Scientist: The target is RNA polymerase subunit sigma-24 from Actinomycetes, possibly just one domain of it.
Target sequence: MQSYDDEFTAFAAAALPQLRRTAYLLCGDWHRAEDTAQDALVRVYRAWTRVEHQGALFAYAMRVTVRLLIDESRRPWRRERPTGEQLDQSDRPDLVLDTASHVADRDEMVRALAALPPRRRACVVLRYYHDLSVNETAEALGCSEGTVKSQTSQALATLRSLLGDAAMEGVRQ
Starting binder, 82 residues: MEKDIELMKAILKIIVKKMKELKEEGDDEEVEEMIQFAIRILFYFLKDAGIPEEEVEKFIEEVEDEEAKEILKKFYEKVKKR

This is the structural model for those sequences.
């Protein structure tokens, strides 16, 4: 039991930069990305004995990170304000787009990702930033492999258009 | 087909630009991860679009930055086997 704390500490030190970068690619805000990555590590610690021996620590950590960012706008307990019905309005991607305009002026990829809906964006990041398989991505997102394939295909079509436009602008300069 | 070729050239220019930034700012693991990300996306676009291997290899050989060319060749070989 004491060795689990040492193993968790080593995992957390190795994982934190990747979780932070994943969260940043998904939300476009370094401060929020840091908070999300640390929250995800706390949840990994609480689940340590269940997950560690399965060899799926990064996949689980990625699932938690993505779920914290995607589900945050849909769950009342995450909003400690007067609750009303305003929680559902956070499914729009403009929060990420607004953040991307402030931070991603130097990062064309983050700007392009901000144009994707959150689940579609997560599929691309897990599949191609982290090089996870379709199966691993499906486990991380809690969805079917077919959903991962369709969301990824649609995301790539959008990125093809956006990156092509950005490249043409760069050529003019 | 011509639109797909133009898109490939544009994305290759973005990748080369990012590799030059990495060289100018020194080595940064985060920047290298972003470059690999872009390369994986590019090659899956090309494979999904059915662009002939000869066209892809031709464009990669036209890259003037030798370090960038070697990285592109390495990742292209990986995508071809999938």
């Amino acid at each position: 039991m004491q060795s689990y704390d040492d193993e968790f500490t080593a995992f957390a030190a190795a994982a934190l930069p990747q979780l932070r970068r994943t969260a940043y690619l998904l939300c476009g805000d370094w401060h929020r990305a840091e908070d999300t990555a640390q929250d995800a590590l706390v949840r990994v610690y609480r689940a340590w004995t269940r997950v560690e021996h399965q060899g799926a620590l990064f996949a689980y950590a990625m699932r938690v990170t993505v779920r914290l960012l995607i589900d945050e706008s849909r769950r009342p307990w995450r909003r400690e304000r007067p609750t009303g019905e305003q929680l559902d309005q956070s499914d729009r991607p403009d929060l990420v787009l607004d953040t991307a305009s402030h931070v991603a002026d130097r990062d064309e990829m983050v700007r392009a990702l901000a144009a994707l809906p959150p689940r579609r964006r997560a599929c691309v990041v897990l599949r191609y930033y982290h090089d996870l398989s379709v199966n691993e991505t499906a486990e991380a997102l809690g969805c079917s492999e077919g959903t991962v394939k369709s969301q990824t295909s649609q995301a790539l079509a959008t990125l093809r258009s956006l990156l092509g436009d950005a490249a043409m602008e760069g050529v003019r300069q | 087909m011509e639109k797909d070729i133009e898109l490939m050239k544009a994305i290759l220019k973005i990748i080369v630009k990012k590799m030059k930034e990495l060289k100018e700012e020194g080595d940064d693991e985060e920047v290298e991860e972003m470059i690999q990300f872009a390369i994986r996306i590019l090659f899956y676009f090309l494979k999904d679009a059915g662009i002939p291997e000869e066209e892809v290899e031709k464009f990669i050989e036209e890259v003037e930055d030798e370090e960038a060319k070697e990285i592109l060749k390495k990742f292209y070989e990986k995508v071809k086997k999938r």
Colleague: Everything we say about structure or binding is a model's prediction; nothing here has been measured in an assay.

Scientist: First mutant: M34F + R40K + I41M + D48T, all on the binder's helix 2. M34 packs against target L25 and M109, and I41 against M109 and L156. R40's side chain hydrogen-bonds to the backbone of Y128 and Y129 and pairs with D131. D48 only grazes R160. Does binding get better or worse?
Colleague: Worse, most likely, and by a wide margin. The model can't settle on a way to dock this mutant, so there are no new contacts to read. R40K even keeps its positive charge, so charge alone doesn't explain the drop, and four mutations together can't be untangled. The start remains the running best.

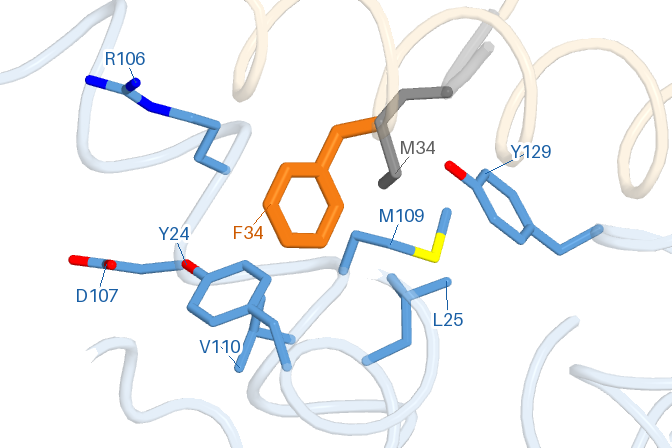
Close-up of M34F, old side chain in gray and new one in orange, with target residues including L25 and M109 in blue. Here and below, any dashes link polar atoms that lie close in one sampled model; the text goes by what most predictions agree on, which may be fewer bonds.

Scientist: Next, from the same start: I14K + E33P + Y44H + K78R. On helix 1, I14 lies near target E108 and L163 without much contact. On helix 2, E33 hydrogen-bonds to Y129 and packs on it, while Y44 packs on Y128. K78, on helix 4, has no steady contact. What does this do to the interaction?
Colleague: It's predicted to tighten it, by a lot. K14 now forms a salt bridge with target E108, and R78 forms one with D131. P33 gives up the hydrogen bond but still packs on Y129, and H44 stays on Y128. The binder also shifts, bringing K18 to D105. My inference is that basic side chains suit this acidic edge of the target, though no single mutation can claim the gain. All four carry forward.

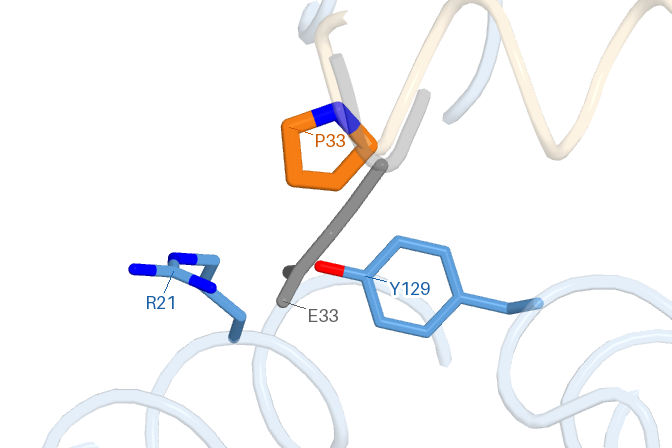
Close-up of E33P, with target residues R21 and Y129.

Scientist: On that new running best, A38R + D48E + A49D, again on helix 2. A38 barely reaches target M109, D48 hydrogen-bonds to S153 and packs on L156, and A49 touches nothing steadily. What's the consequence for engagement?
Colleague: Probably stronger engagement. R38 pairs with target D107 and lies along M109, and D49 pairs with R160. E48 loses the contacts D48 had, so that swap doesn't obviously help. K18 lets go of D105, but I11 now packs on L163. The likely reason is two new pairs of opposite charges. All three mutations are kept.

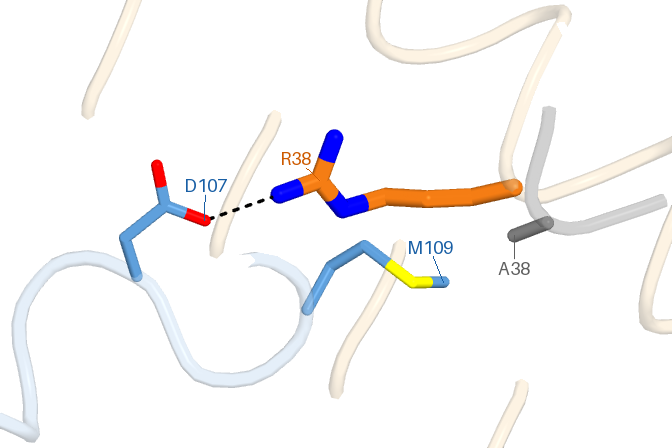
Close-up of A38R, with target residues D107 and M109.

Scientist: Now E30Y + R40H + I41V + D49F. E30, in the loop before helix 2, pairs with target R21, and D49 pairs with R160. R40 still holds the backbone of Y128 and Y129, and I41 packs on M109, Y128 and L156. Would this hurt how the binder sticks?
Colleague: Yes, it's predicted to hurt badly. No reliable docked arrangement comes out, so the new side chains can't be placed. One plausible factor is that Y30 and F49 replace two acids that faced arginines, and neither can form a salt bridge. The running best stands.

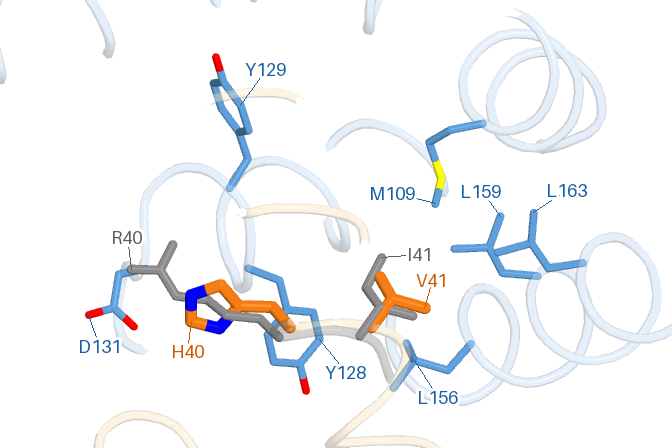
Close-up of R40H + I41V, with target residues including M109, Y128, D131 and L156.

Scientist: Then E25K + H44W + F45I. E25, in the loop after helix 1, pairs with target R106. On helix 2, H44 hydrogen-bonds to Y128 and packs on Y128 and L156, and F45 packs on L156, L159 and R160. Gain or lose affinity?
Colleague: Likely to lose a great deal of affinity. K25 has no steady contact, as you'd expect of a positive charge placed opposite an arginine. W44 keeps the Y128 contacts and adds T152, while I45 no longer reaches L159. Over on helix 1, I11 loses L163 and K18 loses its pairing with D107. Which mutation matters most is open, and the running best is unchanged.

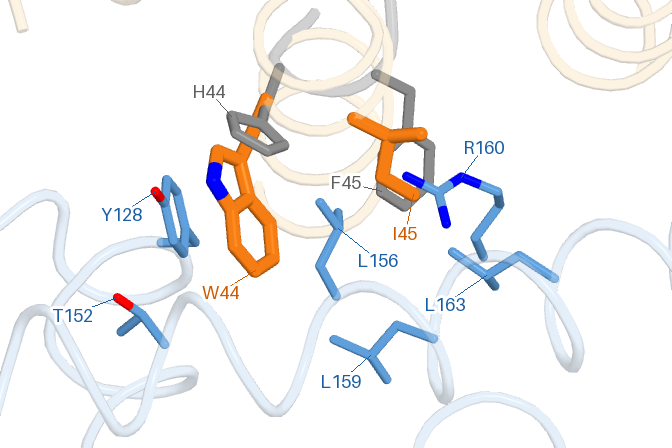
Close-up of H44W + F45I, with target residues including Y128, T152, L156 and L159.

Scientist: How does E29Y + M34V + D49W + R82N change binding? E29 is a loop residue with no steady contact. M34 packs on target R21 and L25, D49 pairs with R160, and R82, at the chain's end, pairs with D131.
Colleague: It erodes predicted binding severely. V34 actually touches more residues: Y24, D107, M109 and V110. But W49 only packs on R160, N82 has no steady contact, and D4 on helix 1 loses its own salt bridge with R160. The likeliest cause is the loss of those charge pairs. We stay with the running best.

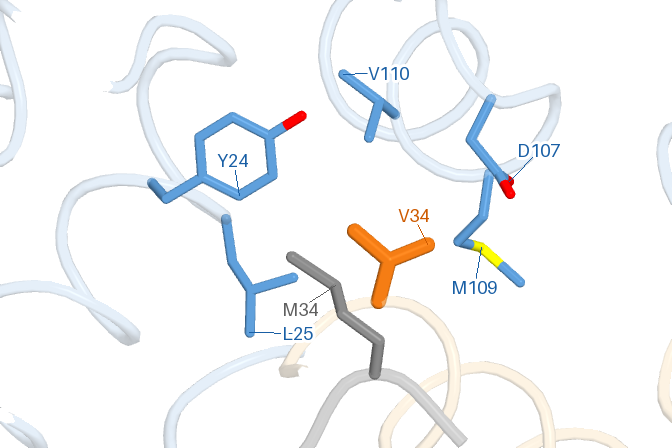
Close-up of M34V, the old binder laid onto the new pose, with target residues including Y24, L25, M109 and V110.

Scientist: K14R + E25K + H44W next. K14 pairs with target E108 and packs on it and A167. E25 and H44 are as before, on R106 and on Y128 and L156. Better or worse?
Colleague: Worse, most likely, though not drastically. R14 keeps everything K14 had and adds A166, so position 14 looks sound. K25 again has no steady partner, and W44 keeps only its packing on Y128, without the hydrogen bond or L156. The trouble probably lies in one or both of those two mutations. None of the three is adopted.

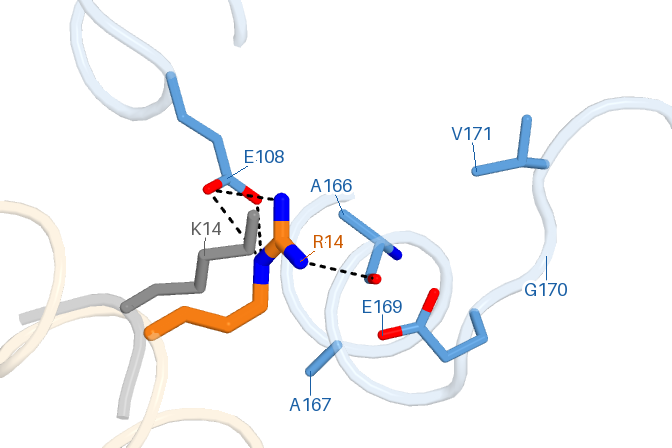
Close-up of K14R, with target residues including E108, A166 and A167.

Scientist: What does M8E + M34F + F37M + R40P do to the interaction? M8, on helix 1, barely meets target R160. M34 packs on R21 and L25. F37 sits among L25, M109, L113, V125, Y128 and Y129. R40 bonds to the backbone of Y128 and Y129.
Colleague: It's expected to loosen it greatly, and the binder docks differently. E8 finds a salt bridge with target R21, but M37 keeps only M109 and Y128 of F37's old partners, adding V124 and L159. F34 moves to Y128, and P40 merely packs on M109. A proline inside a helix tends to disrupt it, which may contribute. The running best holds.

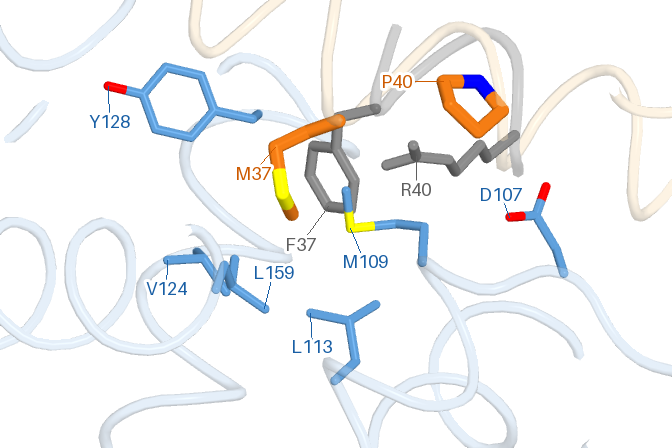
Close-up of F37M + R40P, the old binder laid onto the new pose, with target residues including M109, L113, V124 and Y128.

Scientist: Let's try just H44W + F45I, leaving E25 in place. The old contacts are the same: H44 on target Y128 and L156, F45 on L156, L159 and R160. What follows for engagement?
Colleague: Probably much weaker engagement. So the earlier collapse with these two didn't need E25K. W44 again holds Y128 and gains T152, and I45 again misses L159. Elsewhere, I11 loses L163, K18 loses D107 and I41 loses L156. Tryptophan's bulk may be disturbing its surroundings, but the local contacts don't fully explain so large a drop. Neither mutation is kept.

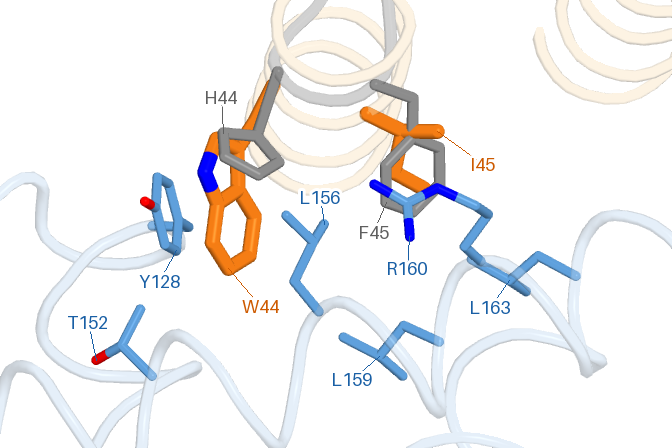
Close-up of H44W + F45I, with target residues including Y128, T152, L156 and L159.

Scientist: Would K14D + F37K hurt? That's K14, paired with target E108, and F37, in its cluster of L25, M109, L113, V125, Y128 and Y129.
Colleague: Yes, it's predicted to hurt badly, with no dependable docking at all. Both changes look unfavorable on paper: D14 would bring a negative charge towards E108, and K37 would put a charge in a largely greasy pocket. The pair can't be separated, and the running best remains.

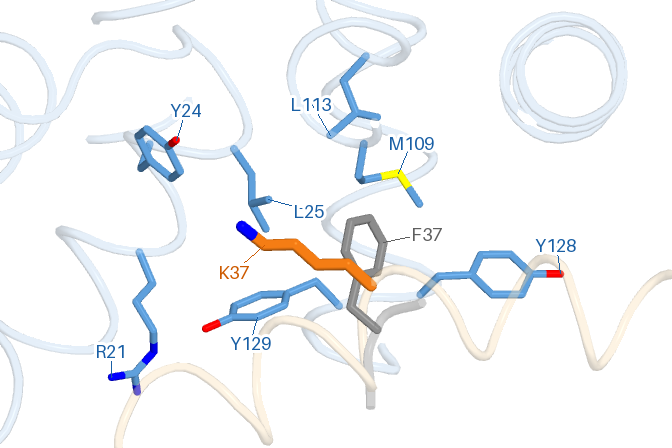
Close-up of F37K, the mutant laid onto the earlier design's pose, with target residues including L25, M109, L113 and Y128.

Scientist: L7V + A10F + E30K + F45L, then. On helix 1, L7 packs on target G164 and M168, and A10 on A167. E30 pairs with R21, and F45 packs on L156, L159 and R160. Does it gain or lose affinity?
Colleague: Likely to lose affinity. F10 reaches further, to A167, G170 and V171, but V7 keeps only M168 and L45 only R160. K30 has left R21 for a faint touch on D94, as fits two positive charges repelling each other. D4 loses its bridge to R160 too. Four mutations share the blame, and the running best stays.

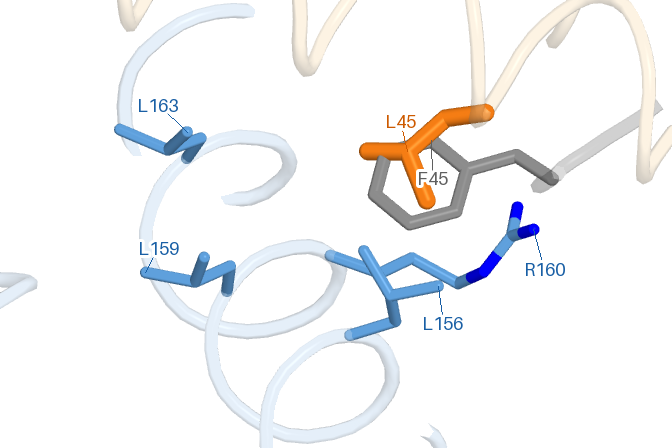
Close-up of F45L, with target residues L156, L159, R160 and L163.

Scientist: How does E21Q + F37Q + H44F + R82Q change binding? E21, on helix 1, has no steady contact. F37 fills its greasy pocket, H44 bonds to target Y128, and R82 pairs with D131.
Colleague: It erodes it heavily, by prediction, and the docking is too uncertain to interpret. A likely contributor is Q37, a polar side chain where the target offers mostly greasy ones. Q82 also lacks the charge to pair with D131. Nothing is carried forward.

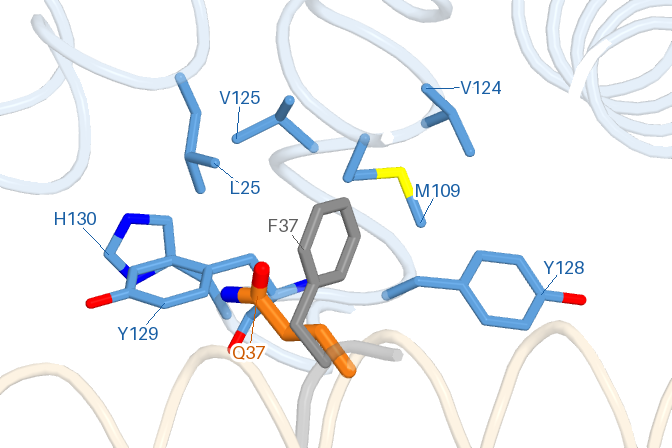
Close-up of F37Q, the mutant laid onto the earlier design's pose, with target residues including L25, M109, V125 and Y128.

Scientist: A smaller change: A10F + E29K. A10 packs on target A167, and E29 has no steady contact. Better or worse?
Colleague: Worse, most likely. F10 packs on E108, A166 and A167, yet its neighbors pay: I11 loses L163 and G164, and L7 swaps M168 for L163. E48 gains a salt bridge with R160, which doesn't rescue it. K29 touches nothing steadily, so I suspect the bulk at position 10, though the two weren't tested apart. The running best is unchanged.

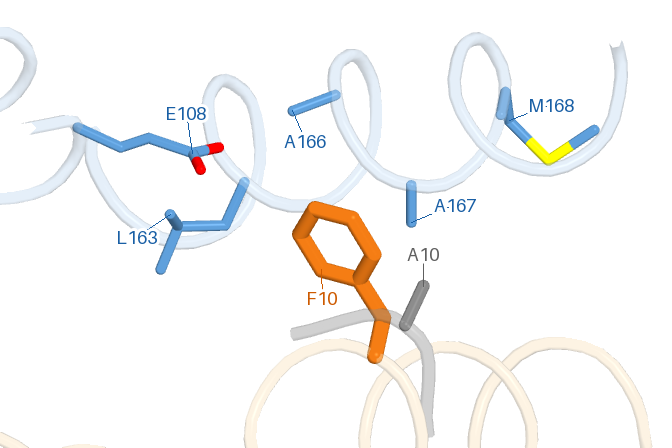
Close-up of A10F, with target residues including E108, L163, A166 and A167.

Scientist: What does I11L + V31A + F45I do? I11 packs on target L163 and G164, V31 is a loop residue with no steady contact, and F45 packs on L156, L159 and R160.
Colleague: Nothing notable; the interaction is predicted to hold. L11 keeps L163, A31 picks up H102, and I45 keeps L156 and R160. These are swaps between greasy side chains, which may be why they're tolerated. It also suggests F45I alone needn't be ruinous, which throws more suspicion on H44W in the earlier pair. With no gain, the running best stays put.

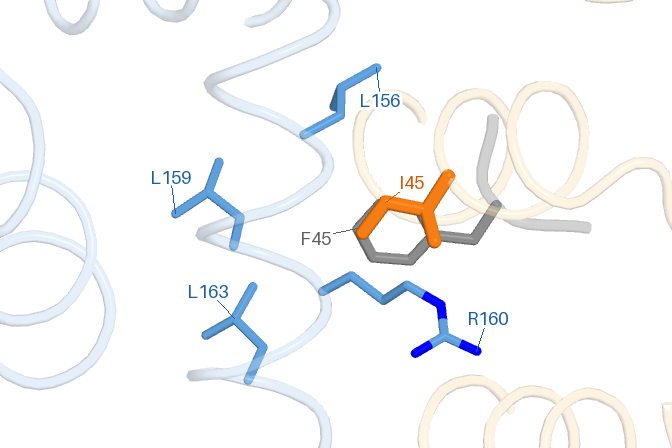
Close-up of F45I, with target residues L156, L159, R160 and L163.

Scientist: And E25Q + F37Y + I41K + F45V? E25 pairs with target R106, F37 fills its pocket, I41 packs on M109, Y128 and L156, and F45 on L156, L159 and R160. What's the consequence?
Colleague: Probably far weaker engagement, again without a trustworthy docked arrangement. K41 would put a charge where I41 made greasy contacts, a likely problem. Y37 is still aromatic but adds a polar hydroxyl; whether that matters can't be told from this mixture. The running best stands.

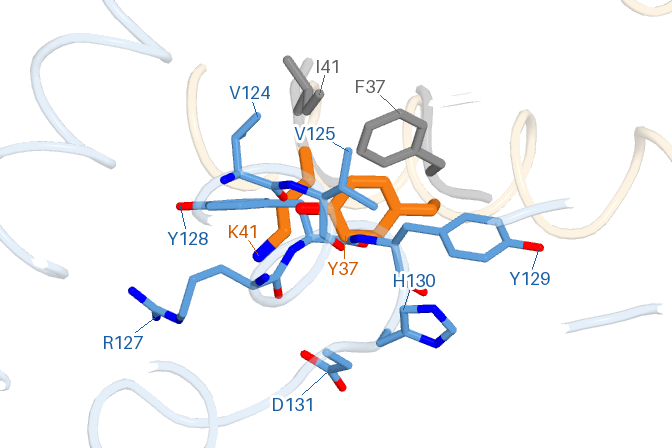
Close-up of F37Y + I41K, the mutant laid onto the earlier design's pose, with target residues including V125, Y128, Y129 and D131.

Scientist: K14R + R40Y. K14 pairs with target E108 and packs on A167. R40 hydrogen-bonds to the backbone of Y128 and Y129 and packs on Y128 and D131. Would this hurt?
Colleague: No, it should help, actually. R14 keeps the E108 salt bridge and the A167 contact. Y40 gives up the backbone bonds but packs on Y129, a plausible match of two aromatic rings. Around the loop, V31's backbone bonds to target R21, E32 bonds to Y24, and P33 moves from Y129 to Y24. The credit belongs to the pair, and both mutations are kept.

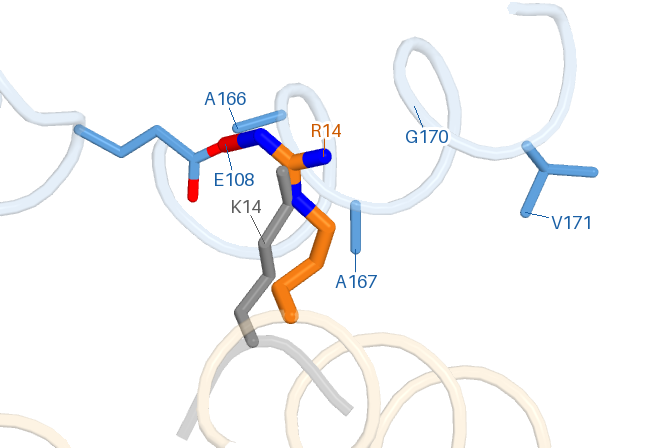
Close-up of K14R, with target residues including E108, A166 and A167.

Scientist: So where does that leave us?
Colleague: That was the last mutant, and it is the best overall, predicted to bind far better than the start. It carries I14R + E33P + A38R + R40Y + Y44H + D48E + A49D + K78R.
Final binder: MEKDIELMKAILKRIVKKMKELKEEGDDEEVEPMIQFRIYILFHFLKEDGIPEEEVEKFIEEVEDEEAKEILKKFYERVKKR

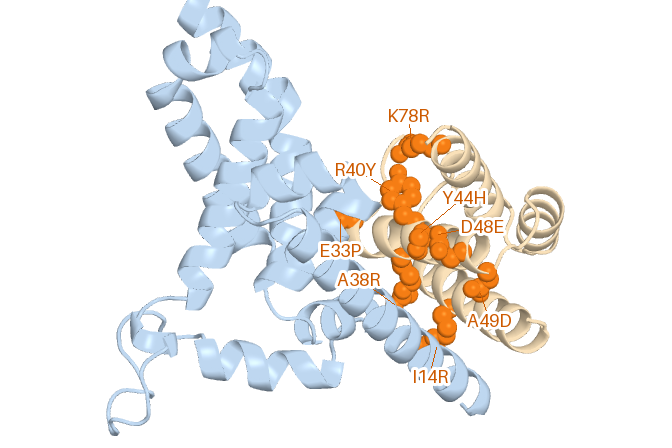
The whole final complex, target in pale blue and binder in pale orange, with the side chains that differ from the start as orange spheres.

Scientist: What does this target want from a binder?
Colleague: The predictions favor a greasy core ringed by matched charges. F37 is the centerpiece, among target L25, M109, L113, V124, V125, Y128 and Y129. Mutants with M, K, Q or Y there all fall far behind, though always with other changes alongside. M34 and I41 support it, and no mutant that alters either one improves.

Around that core, charge should oppose charge: a basic residue at 14 for target E108, arginine at 38 for D107 and E108, and R82 for D131. Acids suit 30, facing R21, and 49, facing R160. Mutants that lose the acid at 30 or 49, or the arginine at 82, all do worse, again in mixed company. R78's contact with D131 doesn't persist in the final model, so its value is less certain.

Helix 1 needs a small residue at 10, next to A167; both mutants with phenylalanine there lose ground. Position 40 accepts tyrosine, at least alongside R14, while K, H and P appear only in losing mixtures. At 44, keep histidine and avoid tryptophan, which features in three losing mutants. Position 45 wants something greasy, with phenylalanine the safe choice and isoleucine tolerated once. Above all, avoid polar or charged side chains in the greasy core, like charges face to face, and extra bulk where the fit is already close.